# Side-chain replacements in a minibinder against Cas2

The target was the CRISPR-associated endoribonuclease Cas2 from Alphaproteobacteria, and the binder was a three-helix protein of 64 residues.

Target sequence: MAKQKRWVRVFAYDVVSNRMRSKVADILEEVAVRVQLSVFEGRLTDRELDAVMARLQPLLTREDKLRVYTLPDGLLAACRRIGGAPLPEQQGFWLL

Starting design: SEEERIERFIAVMLGLAILAKNQGDEELKETVLEKFRETLERAPESLKELVREGMSIAKKIMNS

Predicted complex (target, then binder):
């Protein structure tokens, strides 16, 4: 019996209303870690993602943007080595 | 710490840059640059060069 896989999800948003932006952030803090004012990273199954998106969508107007991106396995870990270590000089690392 | 948060932010942005390049997602490319600029503005002076270097790598990825 297969269990749902957790994937790295990145939430990026641009919400006009300060009040709604605070509510969006509060909901995202339940399931993810803030990495920038309007960017969150979390590890969620598809079911968990659907649930959080359902809570977020009613808070948004036509002027607002909310995008979620799913990163392949290993990509974020590879990128953390770049961000936390000296920059690699060889292009081969980038083509993984 | 603030340094750890910025390092995590950079890693996330580089992941998005790769995704944007691979998918040809021009809106995502612009989002990556916008978030880098916002972070650069707010970053402590001691960490601004780290953010600039990350942004340069992201641009290189997305334009390759």
């Amino acid at each position: 019996m297969a269990k749902q896989k957790r994937w790295v999800r990145v939430f990026a948003y641009d919400v006009v209303s300060n009040r709604m932006r605070s509510k969006v952030a509060d909901i995202l803090e339940e399931v993810a870690v803030r990495v920038q004012l309007s960017v969150f990273e979390g590890r969620l199954t598809d079911r968990e993602l659907d649930a959080v998106m359902a809570r977020l969508q009613p808070l948004l107007t036509r002027e607002d943007k909310l995008r979620v991106y799913t990163l392949p396995d290993g990509l974020l870990a590879a990128c953390r080595r770049i961000g936390g270590a000296p920059l690699p000089e060889q292009q081969g690392f980038w083509l993984l | 710490s603030e340094e750890e948060r910025i390092e995590r932010f950079i890693a996330v942005m580089l992941g998005l840059a790769i995704l944007a390049k691979n998918q040809g997602d021009e809106e995502l490319k612009e989002t990556v640059l916008e978030k880098f600029r916002e972070t650069l503005e707010r970053a402590p002076e001691s960490l601004k060069e780290l953010v600039r270097e990350g942004m340069s790598i992201a641009k290189k990825i997305m334009n390759s």

All structures and effects on binding were computed, and none was measured.

Helix 1 of the binder supplied most of the starting interface. Its Arg8 formed a salt bridge with target Glu41, while Ala11, Leu14 and Ile18 lay along the target helix bearing Leu75 and Cys79. Binder Leu16 and Leu19 gathered around target Tyr69, joined by Leu28 from helix 2. Helix 3 reached target Leu87 and Trp94. Each new design was made from, and compared with, the best so far, called the reference.

1. The first replacement was R5M, and the result was predicted to be a far looser binder than the reference. In helix 1, Arg5 had rested against target Val35. Methionine could in principle do likewise, yet no reliable pose emerged, so that contact alone did not explain the loss.

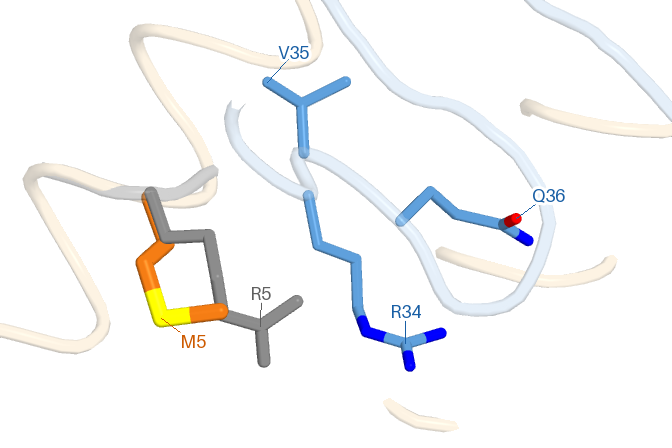
R5M overlaid on the reference pose near target Arg34, Val35 and Gln36, with the old side chain gray, the new one orange and target residues blue. Throughout, dashed lines are the polar contacts of just the one model drawn; the discussion ignores those that don't recur across predictions.

2. For predicted binding, I61D was essentially inconsequential, and it was not kept. Ile61 in helix 3 had leaned on target Trp94, whereas aspartate found no lasting partner. This hydrophobic contact apparently contributed little.

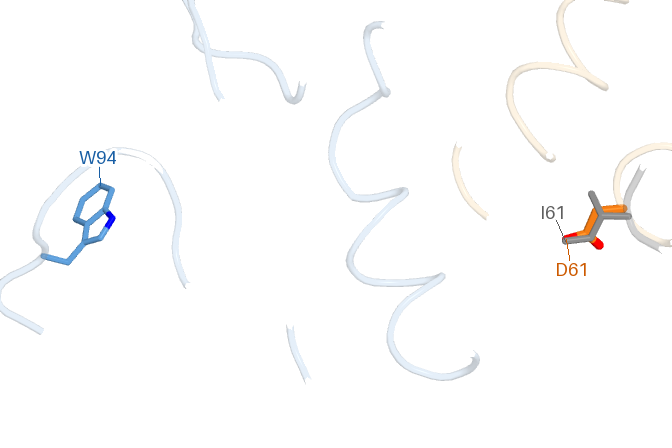
I61D beside target Trp94.

3. The I18L design was expected to bind far less avidly than the reference. Both side chains met target Leu75 from helix 1, so the contacts left the drop unexplained. The two isomers branch at different carbons, and shape may have mattered here.

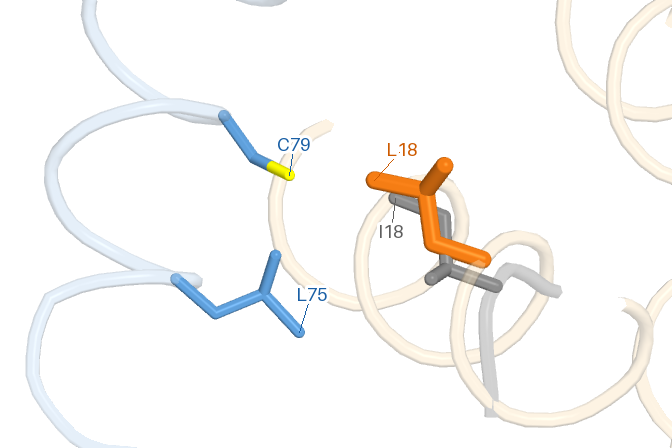
I18L with target Leu75 and Cys79.

4. With E27R, the modelled binder was much looser than the reference. Glu27 in helix 2 had formed a salt bridge with target Arg67, and the new design could not be placed with confidence. Reversing the charge probably turned attraction into repulsion.

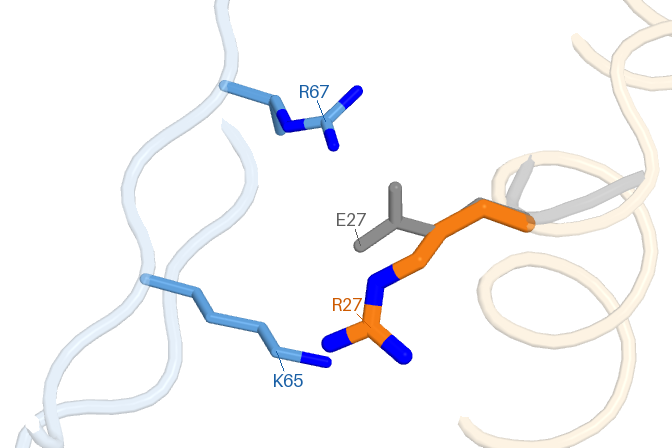
E27R overlaid on the reference pose near target Lys65 and Arg67.

5. E27D made little difference to computed binding, and glutamate stayed. The shorter aspartate only grazed target Arg67, suggesting that this position could do without a full salt bridge.

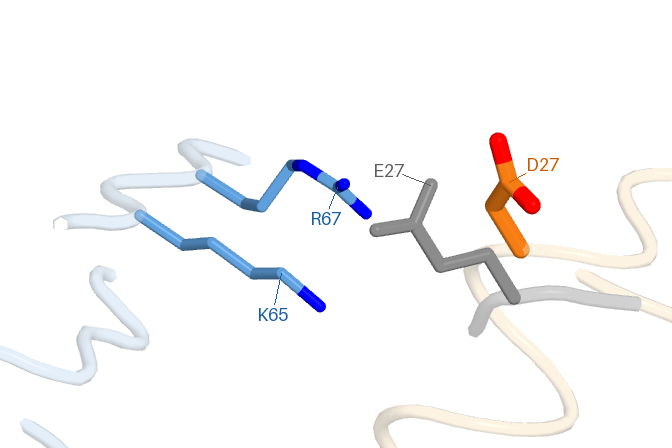
E27D with target Lys65 and Arg67.

6. The L16F design was predicted to bind much less avidly than the reference. Leu16, midway along helix 1, had nestled against target Val10 and Tyr69. Phenylalanine gave no dependable pose, perhaps because its rigid ring did not fit there.

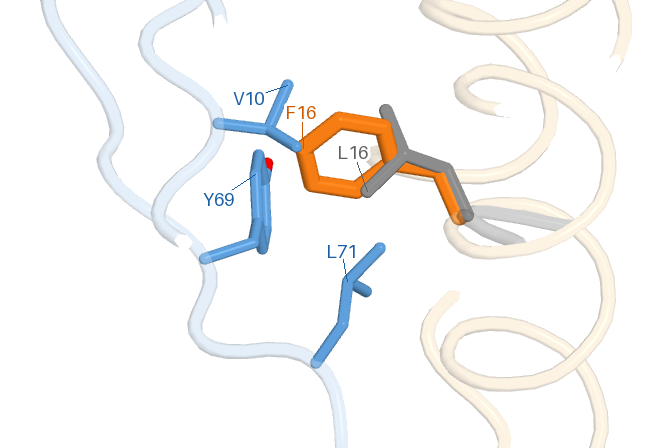
L16F overlaid on the reference pose near target Val10, Tyr69 and Leu71.

7. Next came L16V, which gave a far looser binder in the prediction. Its placement was also uncertain, and valine may have been too short to reach target Val10 and Tyr69. With a larger and a smaller residue both disfavored, the site appeared to select for leucine's dimensions.

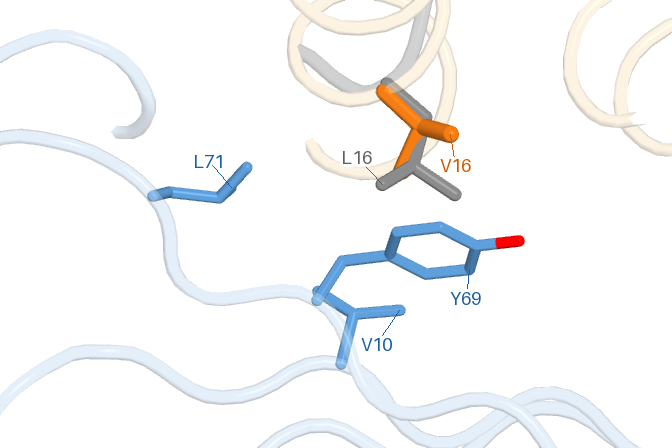
L16V overlaid on the reference pose near target Val10, Tyr69 and Leu71.

8. For modelled binding, L19H was very harmful. Leu19 of helix 1 had lain against target Tyr69, and histidine left the binder without a convincing pose. A polar ring was probably a poor substitute in this hydrophobic cluster.

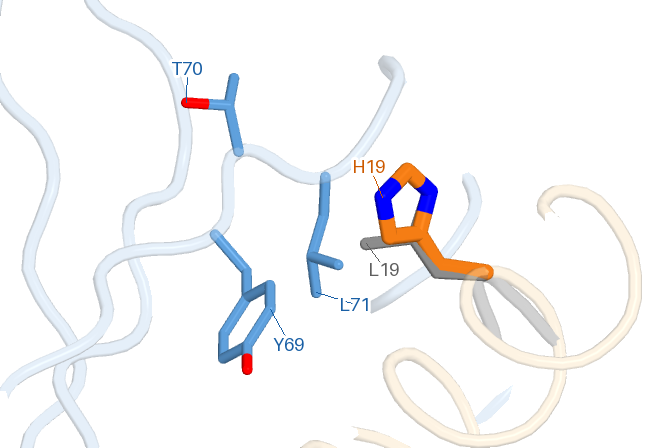
L19H overlaid on the reference pose near target Tyr69, Thr70 and Leu71.

9. The L28F design was expected to hold the target far more weakly than the reference. Leu28 had met target Tyr69 from helix 2, and no trustworthy arrangement was found with phenylalanine. As at binder position 16, extra bulk may have crowded the tyrosine.

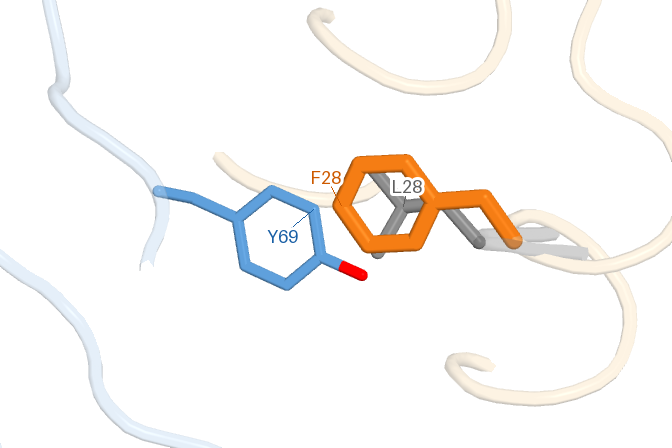
L28F overlaid on the reference pose near target Tyr69.

10. A11Y produced a binder computed to be looser than the reference. Ala11 in helix 1 had sat against target Cys79 and Arg80. Tyrosine instead reached target Leu76 and Leu95, the binder shifted, and its Arg42 parted from target Leu37. The ring seemed too large for the original seat.

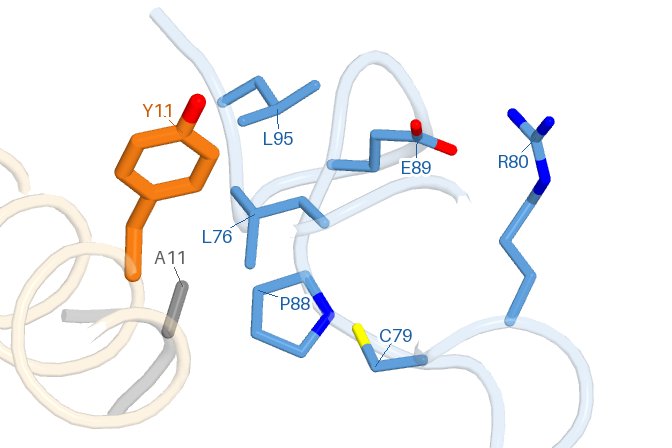
A11Y among target Leu76, Cys79, Arg80 and Leu95.

11. For predicted binding, E7G was beneficial, and this design became the reference. Glu7 in helix 1 had merely brushed target Gly84, and glycine made no persistent contact. Elsewhere, binder Val12 gained target Leu76, while binder Arg42 lost target Leu37. Glycine usually destabilizes a helix, but removing the side chain may have let this one settle differently; the contacts gave no firm answer.

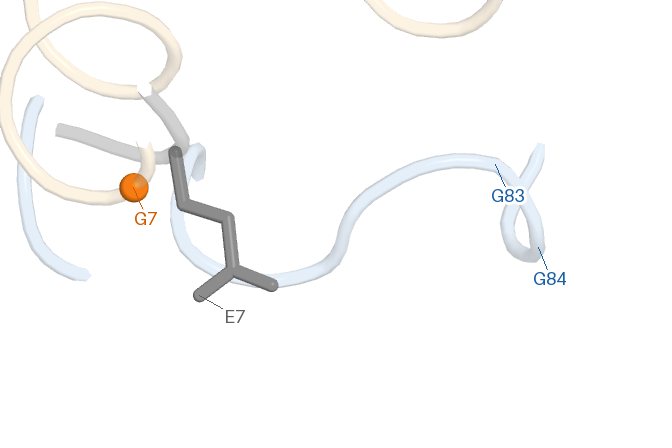
E7G near target Gly83 and Gly84.

12. The A11G design was predicted to bind far less avidly than the new reference. It removed the methyl group that had touched target Cys79 and Arg80, and the pose became doubtful. Lost packing, or another flexible glycine in helix 1, could have been responsible.

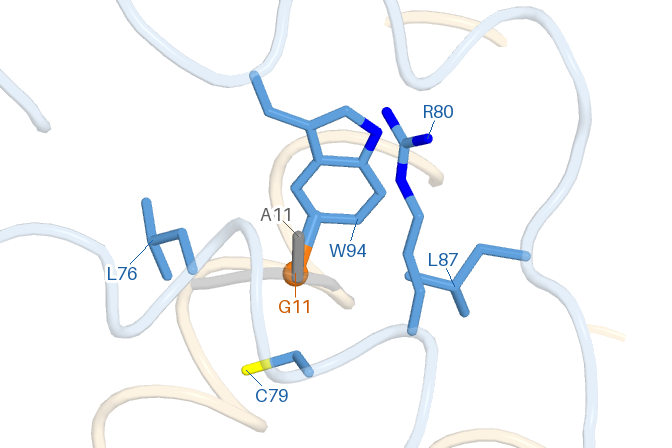
A11G among target Leu76, Cys79, Arg80, Leu87 and Trp94.

13. With G15A, the modelled binder was tighter than the reference and took its place. Gly15 in helix 1 had only skimmed target Leu71, Leu75 and Cys79, whereas alanine packed against Leu75 and Leu76. The methyl group probably filled a small hydrophobic gap and may have steadied the helix. Binder Lys35 also gained a hydrogen bond to the backbone of target Tyr13, and the changes at binder Val12 and Arg42 seen with E7G were reversed.

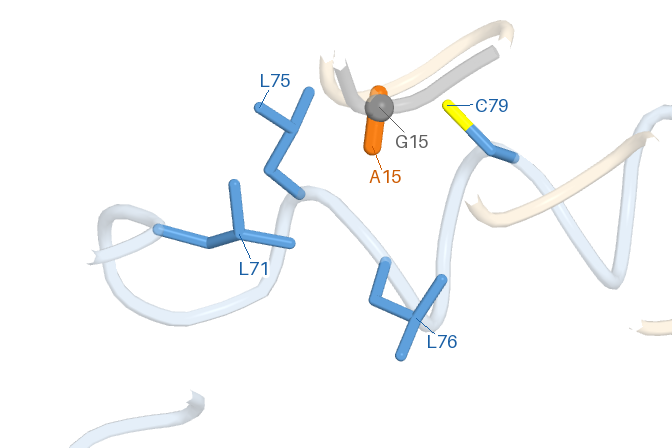
G15A among target Leu71, Leu75, Leu76 and Cys79.

14. For computed binding, E27Q was of little consequence, and the reference stood. Glutamine lay against target Arg67 and exchanged the salt bridge for a hydrogen bond. Taken with E27D and E27R, this suggested that acidic or neutral polar residues were acceptable here, while a positive one was not.

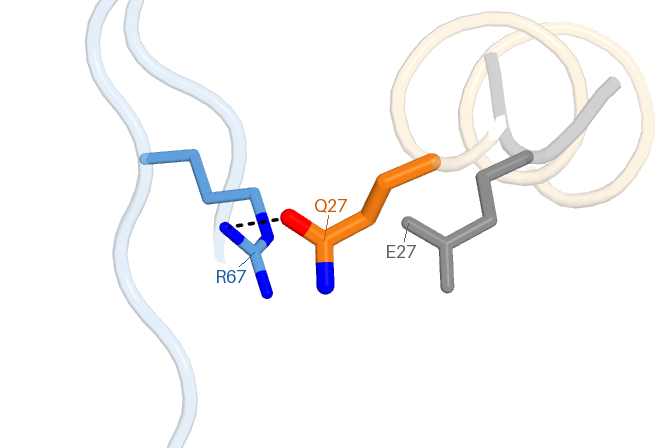
E27Q beside target Arg67.

15. The design combining R8Y and L19F, both in helix 1, was expected to bind much less avidly than the reference. Arg8 had paired with target Glu41, and Leu19 by now only lightly touched the target stretch from Tyr69 to Pro72. Neither aromatic residue kept a stable contact. The binder moved, losing among other contacts that between its Leu14 and target Cys79. The damage could not be assigned to either replacement alone.

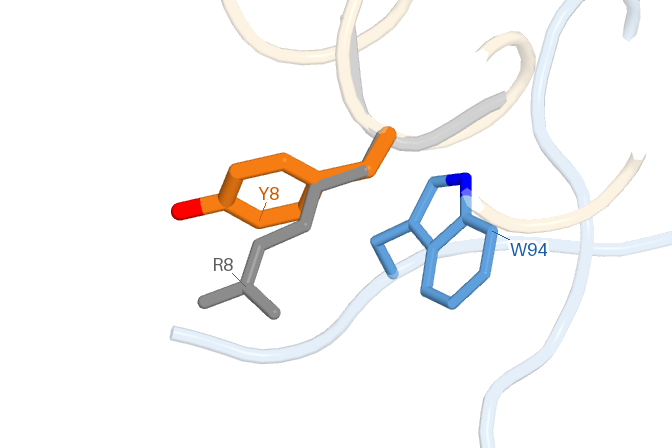
R8Y near target Trp94, with the old binder overlaid on the new pose.

16. A11S and K21R together gave a binder predicted to be tighter than the reference, and both were carried forward. Ser11 preserved alanine's packing against target Cys79 and Arg80 and added a hydrogen bond to the Cys79 backbone. Further along helix 1, Lys21 had lacked a regular partner, but arginine hydrogen-bonded to the backbone of target Trp94. Binder Glu27 also gained a salt bridge with target Lys65. Either replacement, or both, could have supplied the benefit.

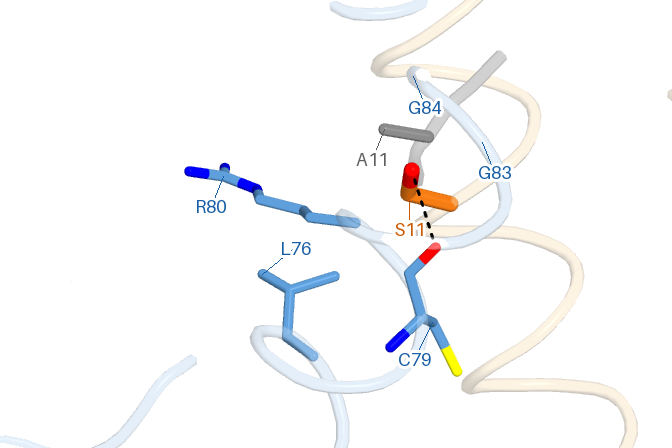
A11S among target Leu76, Cys79, Arg80, Gly83 and Gly84.

17. For predicted binding, R8Q was severely harmful. Arg8 had rested on target Val35 and paired with target Glu41, and with glutamine the pose could not be established. The salt bridge and packing probably outweighed any repulsion from nearby target Arg80.

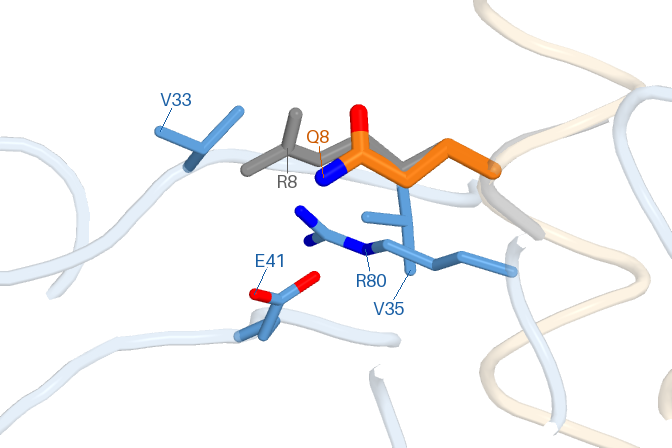
R8Q overlaid on the reference pose near target Val33, Val35, Glu41 and Arg80.

Design 16 was the best overall, carrying E7G, A11S, G15A and K21R. Its interface was modelled with confidence, and it was predicted to bind far better than the starting design.

Final design: SEEERIGRFISVMLALAILARNQGDEELKETVLEKFRETLERAPESLKELVREGMSIAKKIMNS

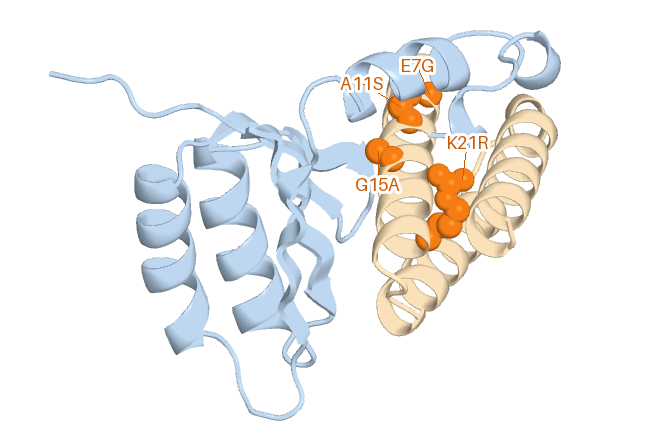
The final complex, with the target pale blue, the binder pale orange and the side chains that differ from the start as orange spheres.

The predictions favored a binder whose first helix fitted closely against Cas2, with arginine at position 8 facing target Glu41 and isoleucine at 18 against target Leu75. Leucines at binder positions 16, 19 and 28 suited the patch around target Tyr69. Along the target helix bearing Cys79, small side chains did better than none, with alanine favored at binder position 15 and alanine or serine at 11. Serine was favored in company with arginine at 21, each bonding to the target backbone, and glycine was preferred to glutamate at 7. Binder position 27 accepted acidic or neutral polar residues opposite target Arg67, and position 61 tolerated the loss of its hydrophobic contact.

The predictions argued against aromatic bulk at binder positions 11, 16 and 28, histidine at 19, positive charge at 27, and giving up arginine at 5 or 8. Even the conservative replacements L16V and I18L were strongly disfavored, suggesting that this surface called for a particular side-chain shape as well as hydrophobicity.